# Designing a helical minibinder against a SPOR domain-containing protein

The site on this SPOR domain-containing protein from Cytophagales mixes aromatic and aliphatic side chains with polar and charged ones. A binder must cover the oily surface without stranding polar groups away from water or a partner. The starting design is a 63-residue minibinder with two helices joined by a loop. All structures and binding outcomes here are computed, and none is measured.

Target sequence: MNLLMKNIFLPLALMVSISISSFAQMTKAEEKEWAHKIKSLTPASYKQLVEDKSALENQVNNLKQENDVLKAQVSDLNSKLKEAQASQEAKKVTSSGTTVPANEMAAKGVVYKVQIGAFKNKDLSKYFNNNKNFSGEVDADGTKKYTLGAFPSYWEADNFKKYLREMGVSDAWVVAYKDGKRIELKDALEGTL

Starting binder sequence: QDELDRRLETFREGLERFERRFEEAVKEVGGLDPEEIRRIFASFEYQRSIFEVYRQIFPDLFQ

This is the structural model for those sequences.
């Protein structure tokens, strides 16, 4: 077991608990195991572990505060967007969802998606009906390929792919469709420029 | 179990970065016209909705 696994990084409580009764609450086996782990620590390495933990806790708290600020700003922007939409019954300006002037790809019937996986034995088709942003197709060899999203431009799909990779889909990559048929990415990009 | 927990933590960390990027974009909307603001908001909401789909399929991906 690694000393740094999050569920093993128990506060042995040398810094949190100065009470002998805290140590007495451990089982004999647990006490012996932790005594052995302490012998492998130096004062310097223990100090660094405590400081690293404290720094990570501070980072988590800062991110939580930033998240709360972002949620409030999203709510404010959503209110402003709804106000603008209500004042504009000519929904032609907003009907594209993405801006039409900046996206020449949509005008050519090309759609970009991000492939998240290819499986022989996983059938995820039950998620299609309630999630139009999730789709898949079956190759001639029976491989099931699944995609997320539908983006009118390559850069939007590529940007989404980068976030998705940070979320643990390290194999995510952009694929292109024209008129519902998968095409080579290079052909989609050449056709746009 | 332990793999699922690690993957969930990776997802949460990635989502936190995504939300921070949105906050940065929101700070940059000052001086943009309403159509550009609409595009930025719609883009982030669309991506967030897709991340929710990924979260829903998560257990079946890693069984």
């Amino acid at each position: 077991m690694n000393l740094l696994m999050k569920n093993i990084f128990l506060p042995l409580a040398l810094m949190v608990s100065i009470s002998i009764s805290s140590f007495a609450q451990m089982t004999k086996a647990e006490e012996k195991e932790w005594a052995h782990k302490i012998k492998s620590l130096t004062p310097a390495s223990y100090k660094q572990l405590v400081e690293d933990k404290s720094a990570l806790e501070n980072q988590v708290n800062n991110l939580k505060q930033e998240n709360d600020v972002l949620k409030a700003q999203v709510s404010d922007l959503n209110s402003k967007l709804k106000e603008a939409q209500a004042s504009q019954e000519a929904k032609k300006v907003t009907s594209s969802g993405t801006t039409v002037p900046a996206n020449e790809m949509a005008a050519k019937g090309v759609v970009y998606k991000v492939q998240i996986g290819a499986f022989k034995n996983k059938d995820l088709s039950k998620y299609f009906n309630n999630n139009k942003n999730f789709s898949g197709e079956v190759d001639a060899d029976g491989t099931k390929k699944y995609t997320l999203g539908a983006f009118p431009s390559y850069w939007e799909a590529d940007n989404f792919k980068k976030y998705l990779r940070e979320m643990g889909v390290s194999d995510a990559w952009v694929v292109a469709y024209k008129d519902g048929k998968r095409i080579e990415l290079k052909d989609a990009l050449e056709g746009t420029l | 179990q332990d793999e699922l927990d690690r993957r969930l933590e990776t997802f949460r960390e990635g989502l936190e970065r995504f939300e921070r990027r949105f906050e940065e974009a929101v700070k940059e909307v000052g001086g943009l016209d309403p159509e550009e603001i609409r595009r930025i908001f719609a883009s982030f909401e669309y991506q967030r909705s897709i991340f929710e789909v990924y979260r829903q399929i998560f257990p079946d991906l890693f069984q």

Initially, the binder engages through helix 2. Its Ile50, Val53, Tyr54 and Ile57 together cover target Tyr127, Phe134, Leu148, Phe160 and Leu164, while its Gln56 and Asp60 supply polar contacts.

## Phenylalanine 11 to tyrosine

Set against the starting design, the variant with phenylalanine 11 to tyrosine is predicted to bind tighter. This helix 1 position has no lasting target contact as phenylalanine, whereas tyrosine rests against target Met167. The binder also docks differently, so the added hydroxyl may act through overall placement. The mutation is carried forward.

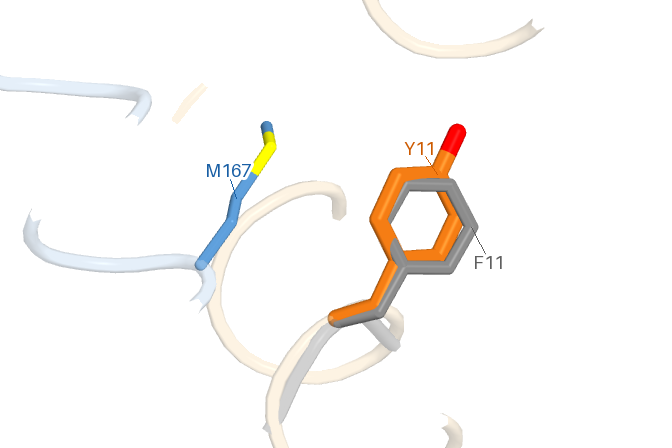
Phenylalanine 11 to tyrosine beside target Met167, with the old side chain gray, the new one orange and target residues blue. Dashes in these pictures mark polar contacts in a single prediction; some don't hold up in repeat predictions, and the text doesn't count them.

## Arginine 7 to glutamate

After mutation of arginine 7 to glutamate, predicted affinity is far lower than for the best design so far. Arg7, in binder helix 1, hydrogen-bonds to the backbone of target Gly168. Glutamate cannot donate such a bond and reverses the charge, which may explain why the variant has no reliable placement. Arginine stays.

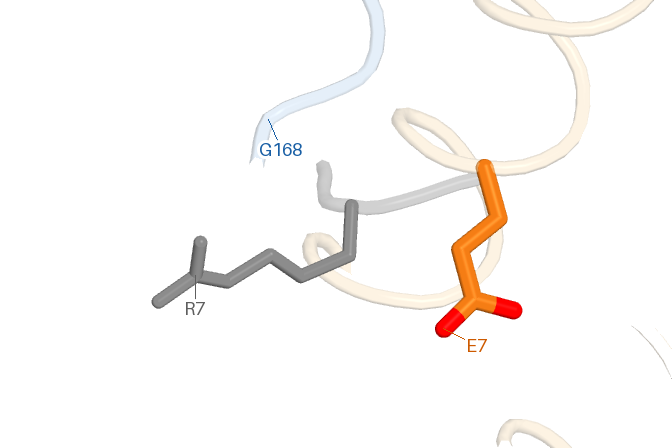
Arginine 7 to glutamate, with target Gly168.

## Glutamate 36 to aspartate

With glutamate 36 changed to aspartate, the binder is expected to fall far short of the best design so far. Docking becomes uncertain, although this helix 2 glutamate has no persistent target contact to lose. The contacts do not explain the result, and the mutation is dropped.

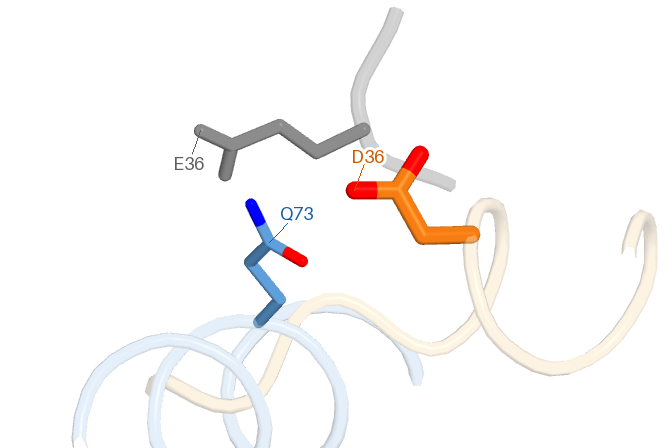
Glutamate 36 to aspartate, with target Gln73.

## Isoleucine 50 to leucine

Modeling suggests that changing isoleucine 50 to leucine costs a great deal of affinity. The isoleucine, in helix 2, lies against target Asn133, Leu148 and Phe160, while the variant finds no dependable pose. Leucine is equally large but branches differently, which may suit this particular arrangement poorly. The variant is set aside.

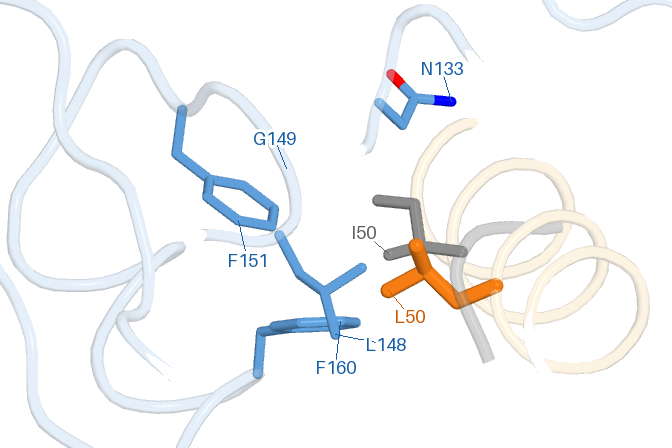
Isoleucine 50 to leucine, with target Asn133, Leu148, Gly149, Phe151 and Phe160.

## Glycine 31 to serine, leucine 32 to serine, phenylalanine 41 to alanine

For glycine 31 to serine, leucine 32 to serine and phenylalanine 41 to alanine together, predicted affinity goes down. Neither the two loop residues nor Phe41 in helix 2 steadily touches the target, yet placement becomes uncertain. Removing hydrophobic bulk might loosen the binder's fold, but no single mutation can be blamed. None is kept.

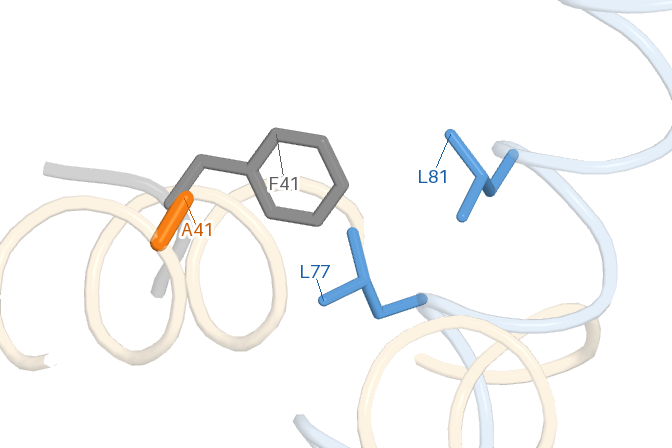
Phenylalanine 41 to alanine, with target Leu77 and Leu81.

## Phenylalanine 18 to isoleucine

Between the best design so far and the phenylalanine 18 to isoleucine variant, the former is by far the better predicted binder. The helix 1 phenylalanine meets target Tyr163, and without it docking is unresolved. A smaller, branched side chain probably cannot reproduce the contact between two rings. Phenylalanine stays.

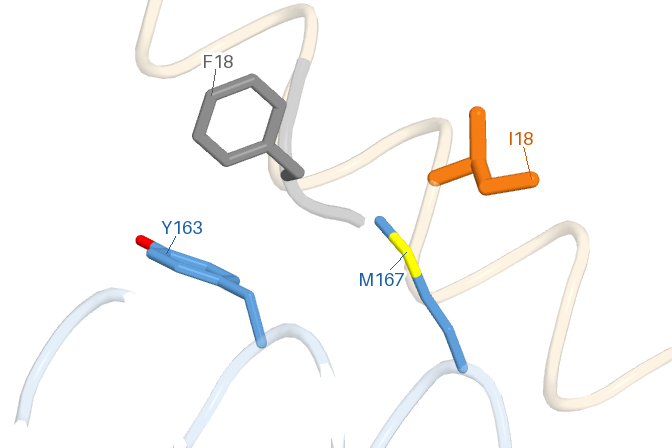
Phenylalanine 18 to isoleucine, with target Tyr163 and Met167.

## Lysine 27 to asparagine, isoleucine 37 to leucine, glutamine 56 to glutamate

The variant combining lysine 27 to asparagine, isoleucine 37 to leucine and glutamine 56 to glutamate is predicted to bind more weakly than the best design so far. Of the original residues, only Gln56 in helix 2 reaches the target, grazing Tyr127 and Asn131. A new charge there might be unwelcome, but the effects cannot be separated. The variant lacks a clear pose and is discarded.

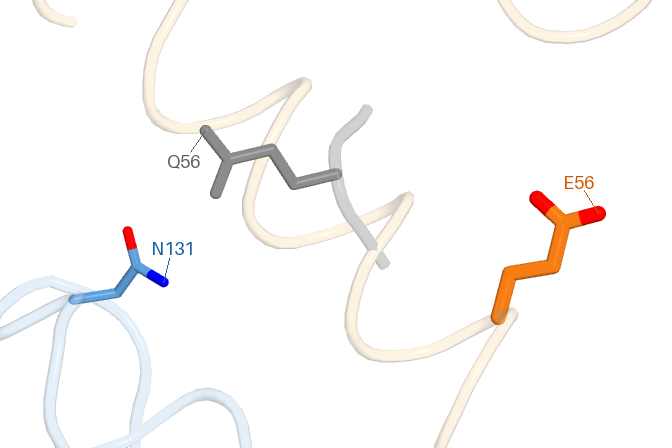
Glutamine 56 to glutamate, with target Asn131.

## Arginine 21 to methionine, phenylalanine 41 to tyrosine

After arginine 21 to methionine and phenylalanine 41 to tyrosine, computed affinity is much lower. Binder Arg21, in helix 1, leans on target Tyr163 and forms a salt bridge with Glu166, while binder Phe41 has no stable target partner. Methionine cannot make that bridge, though either mutation could underlie the uncertain docking. Both are dropped.

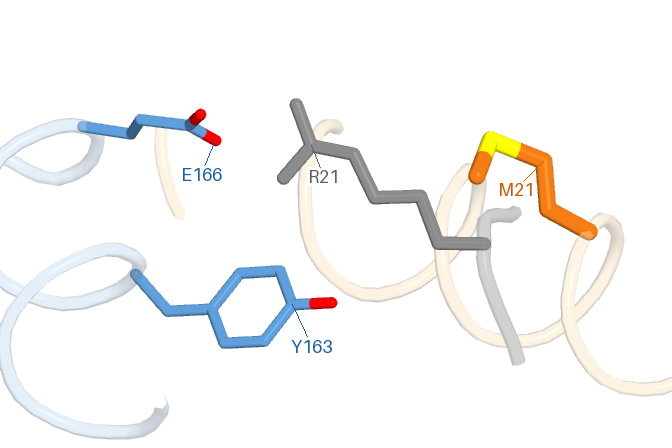
Arginine 21 to methionine, with target Tyr163 and Glu166.

## Valine 53 to histidine

With valine 53 changed to histidine, the binder is predicted to trail the best design so far by a wide margin. The helix 2 valine nestles among target Asn131, Phe134 and Leu148. A larger, more polar ring plausibly crowds this mostly hydrophobic spot, and no convincing pose emerges. Valine stays.

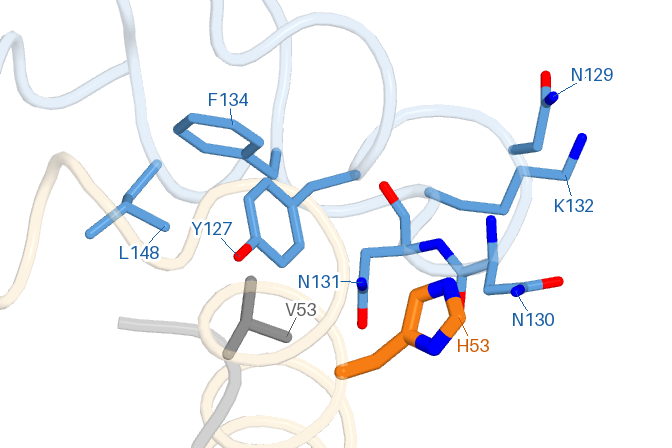
Valine 53 to histidine, with target residues including Tyr127, Asn131, Phe134 and Leu148.

## Phenylalanine 41 to arginine

Modeling suggests that, on changing phenylalanine 41 to arginine, the binder loses much of its affinity. The variant cannot be placed reliably, although the phenylalanine makes no sustained target contact. A charge here may disturb the binder's own packing. The mutation is rejected.

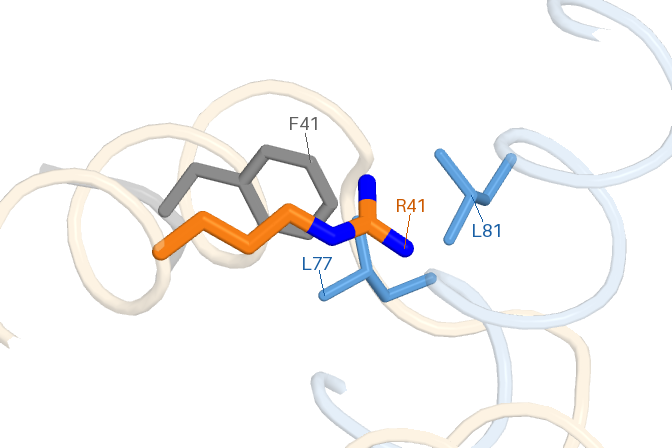
Phenylalanine 41 to arginine, with target Leu77 and Leu81.

## Threonine 10 to tryptophan, glycine 30 to asparagine

For threonine 10 to tryptophan with glycine 30 to asparagine, predicted affinity falls sharply. The helix 1 threonine touches target Met167, while the loop glycine has no regular target contact. Either crowding by the bulky indole or an altered turn could explain the variant's poorly defined pose. Neither mutation is kept.

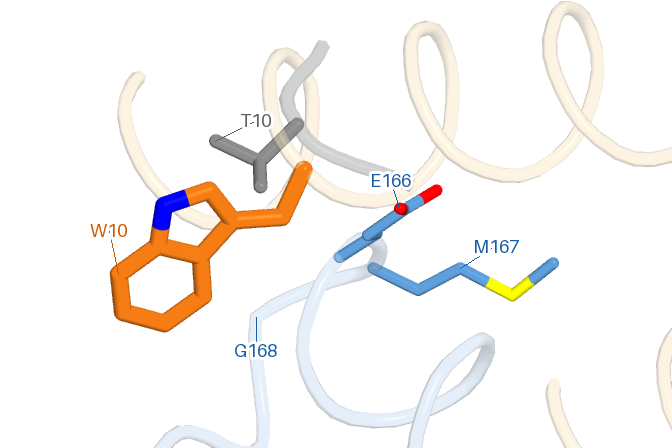
Threonine 10 to tryptophan, with target Glu166, Met167 and Gly168.

## Phenylalanine 22 to tyrosine, isoleucine 37 to tyrosine

Between the best design so far and the variant with phenylalanine 22 to tyrosine and isoleucine 37 to tyrosine, the variant is by far the better predicted binder. Neither position, one in each helix, holds a steady target contact before or after. The pose shifts, and binder Arg7, Arg21 and Val53 lose their contacts with target Gly168, Glu166 and Leu148, respectively. These losses do not explain the gain, which may arise from how the helices sit together. Both tyrosines are carried forward.

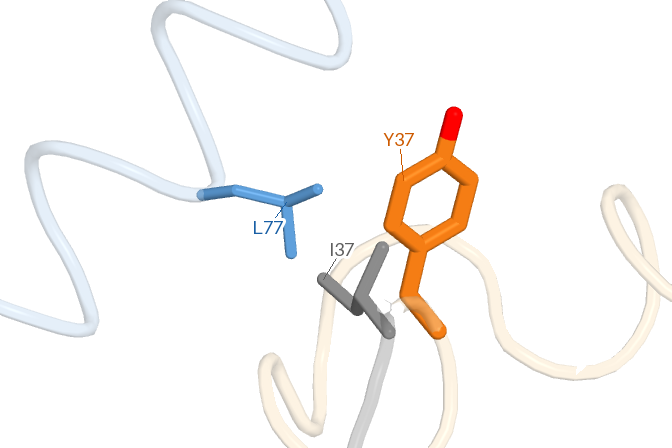
Isoleucine 37 to tyrosine, with target Leu77.

## Arginine 21 to aspartate, isoleucine 50 to leucine, isoleucine 57 to methionine

The variant combining arginine 21 to aspartate, isoleucine 50 to leucine and isoleucine 57 to methionine is predicted to bind tighter than the best design so far. Binder Asp21 preserves the packing against target Tyr163 and adds a hydrogen bond to it. Leu50 keeps the isoleucine's target neighbors, while the longer Met57 reaches target Leu124 as well as Tyr127 and Phe134.

Elsewhere in the binder, Val53 regains target Leu148, Tyr54 leaves target Leu148 and Leu164, and Arg17 loses a hydrogen bond to the target Glu166 backbone. Leucine 50, very unfavorable alone earlier, may be accommodated by the shifted pose or its companion mutations. All three are carried forward, with none individually credited.

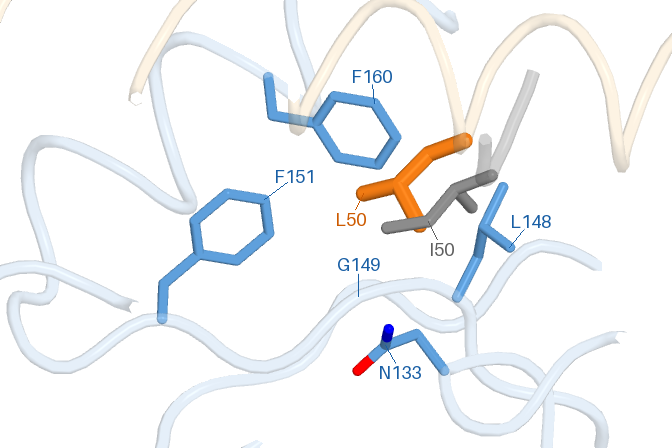
Isoleucine 50 to leucine among target Asn133, Leu148, Gly149, Phe151 and Phe160.

## Glutamate 36 to leucine, glutamine 47 to leucine, aspartate 60 to glutamate

After glutamate 36 to leucine, glutamine 47 to leucine and aspartate 60 to glutamate, all in helix 2, predicted affinity is lower. Position 36 stays out of the interface, and Leu47 adds target Phe151 and Tyr163 to the glutamine's contact with Phe160. Binder Asp60 pairs with target Lys126 and both hydrogen-bonds to and rests on Tyr127, whereas Glu60 forms a salt bridge with target Lys122 instead.

As the pose moves, binder Tyr54 and Phe58 gain target Ile116 and Phe119, respectively, but Val53 loses target Phe134 and Leu61 loses its backbone hydrogen bond to target Lys122. The extra packing apparently fails to compensate, and the variant is discarded.

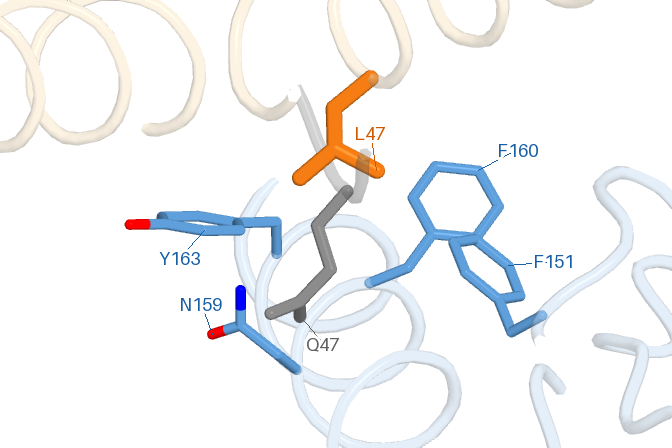
Glutamine 47 to leucine, with target Phe151, Asn159, Phe160 and Tyr163.

## Leucine 32 to serine, glutamate 36 to leucine

With leucine 32 to serine and glutamate 36 to leucine included, the binder is expected to track the best design so far closely. Neither the loop position nor the helix 2 position engages the target consistently, before or after. The mutations are not adopted.

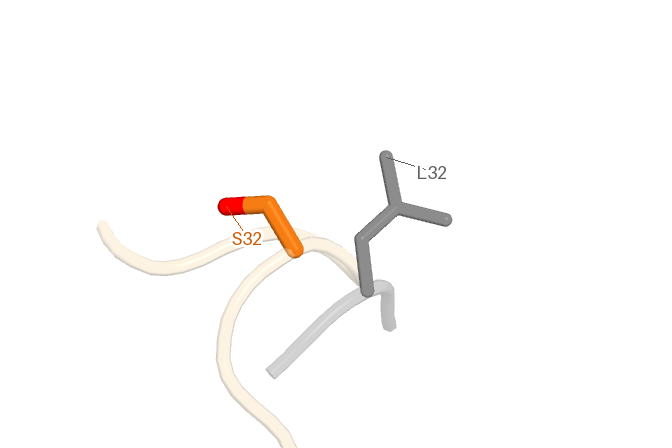
Leucine 32 to serine, with no target residue near enough to draw.

## Glutamate 36 to leucine, aspartate 60 to glutamate

Modeling suggests that glutamate 36 to leucine with aspartate 60 to glutamate causes a large loss of affinity. Binder Glu60 again trades target Lys126 and Tyr127 for Lys122. In the shifted pose, binder Phe58 meets that lysine, while the same Val53 and Leu61 contacts disappear. Because Leu36 remains outside the interface and is tolerated in the preceding variant, the longer acid at position 60 is the likelier cause. Neither mutation is kept.

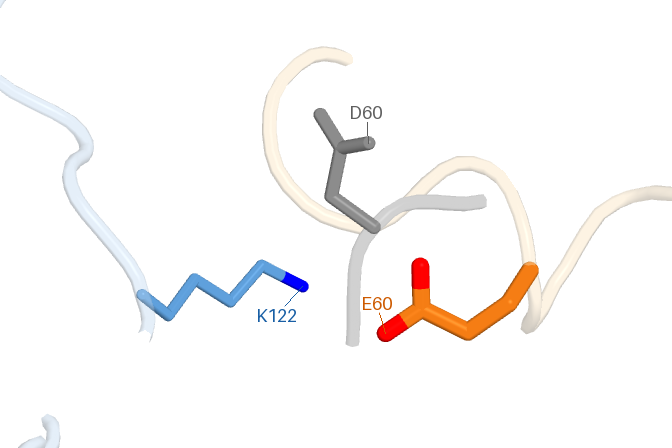
Aspartate 60 to glutamate, with target Lys122.

## The final design and what the target favors

The best design overall carries phenylalanine 11 to tyrosine, arginine 21 to aspartate, phenylalanine 22 to tyrosine, isoleucine 37 to tyrosine, isoleucine 50 to leucine and isoleucine 57 to methionine. It is predicted to bind far better than the starting design, with a confidently modeled interface.

Final binder sequence: QDELDRRLETYREGLERFERDYEEAVKEVGGLDPEEYRRIFASFEYQRSLFEVYRQMFPDLFQ

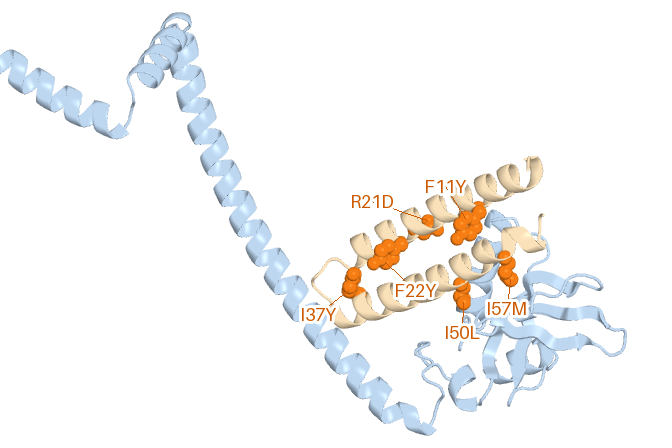
The final complex, with the target pale blue, the binder pale orange and side chains that differ from the start as orange spheres.

The predictions favor a largely hydrophobic face built from both helices. On helix 2, Leu50, Phe51, Val53 and Met57 cover a target surface that includes Tyr127, Phe134, Leu148 and Phe160. On helix 1, Thr10, Tyr11 and Leu15 gather around target Met167, and Phe18 meets target Tyr163. Position 11 prefers tyrosine to phenylalanine, position 18 appears to need a ring, and position 53 suits a small nonpolar side chain. Whether leucine serves at position 50 depends on context.

Polar contacts complete the favored interface: binder Asp60 with target Lys126 and Tyr127, Asp21 with target Tyr163, Arg17 with target Glu166, and Tyr46 with target Asn133. The tyrosines at binder positions 22 and 37 are favored as a pair despite lacking steady target contacts. The predictions argue against lengthening the acid at 60, shortening the one at 36, placing histidine at 53, reversing the charge at 7, or replacing Phe18 or Phe41.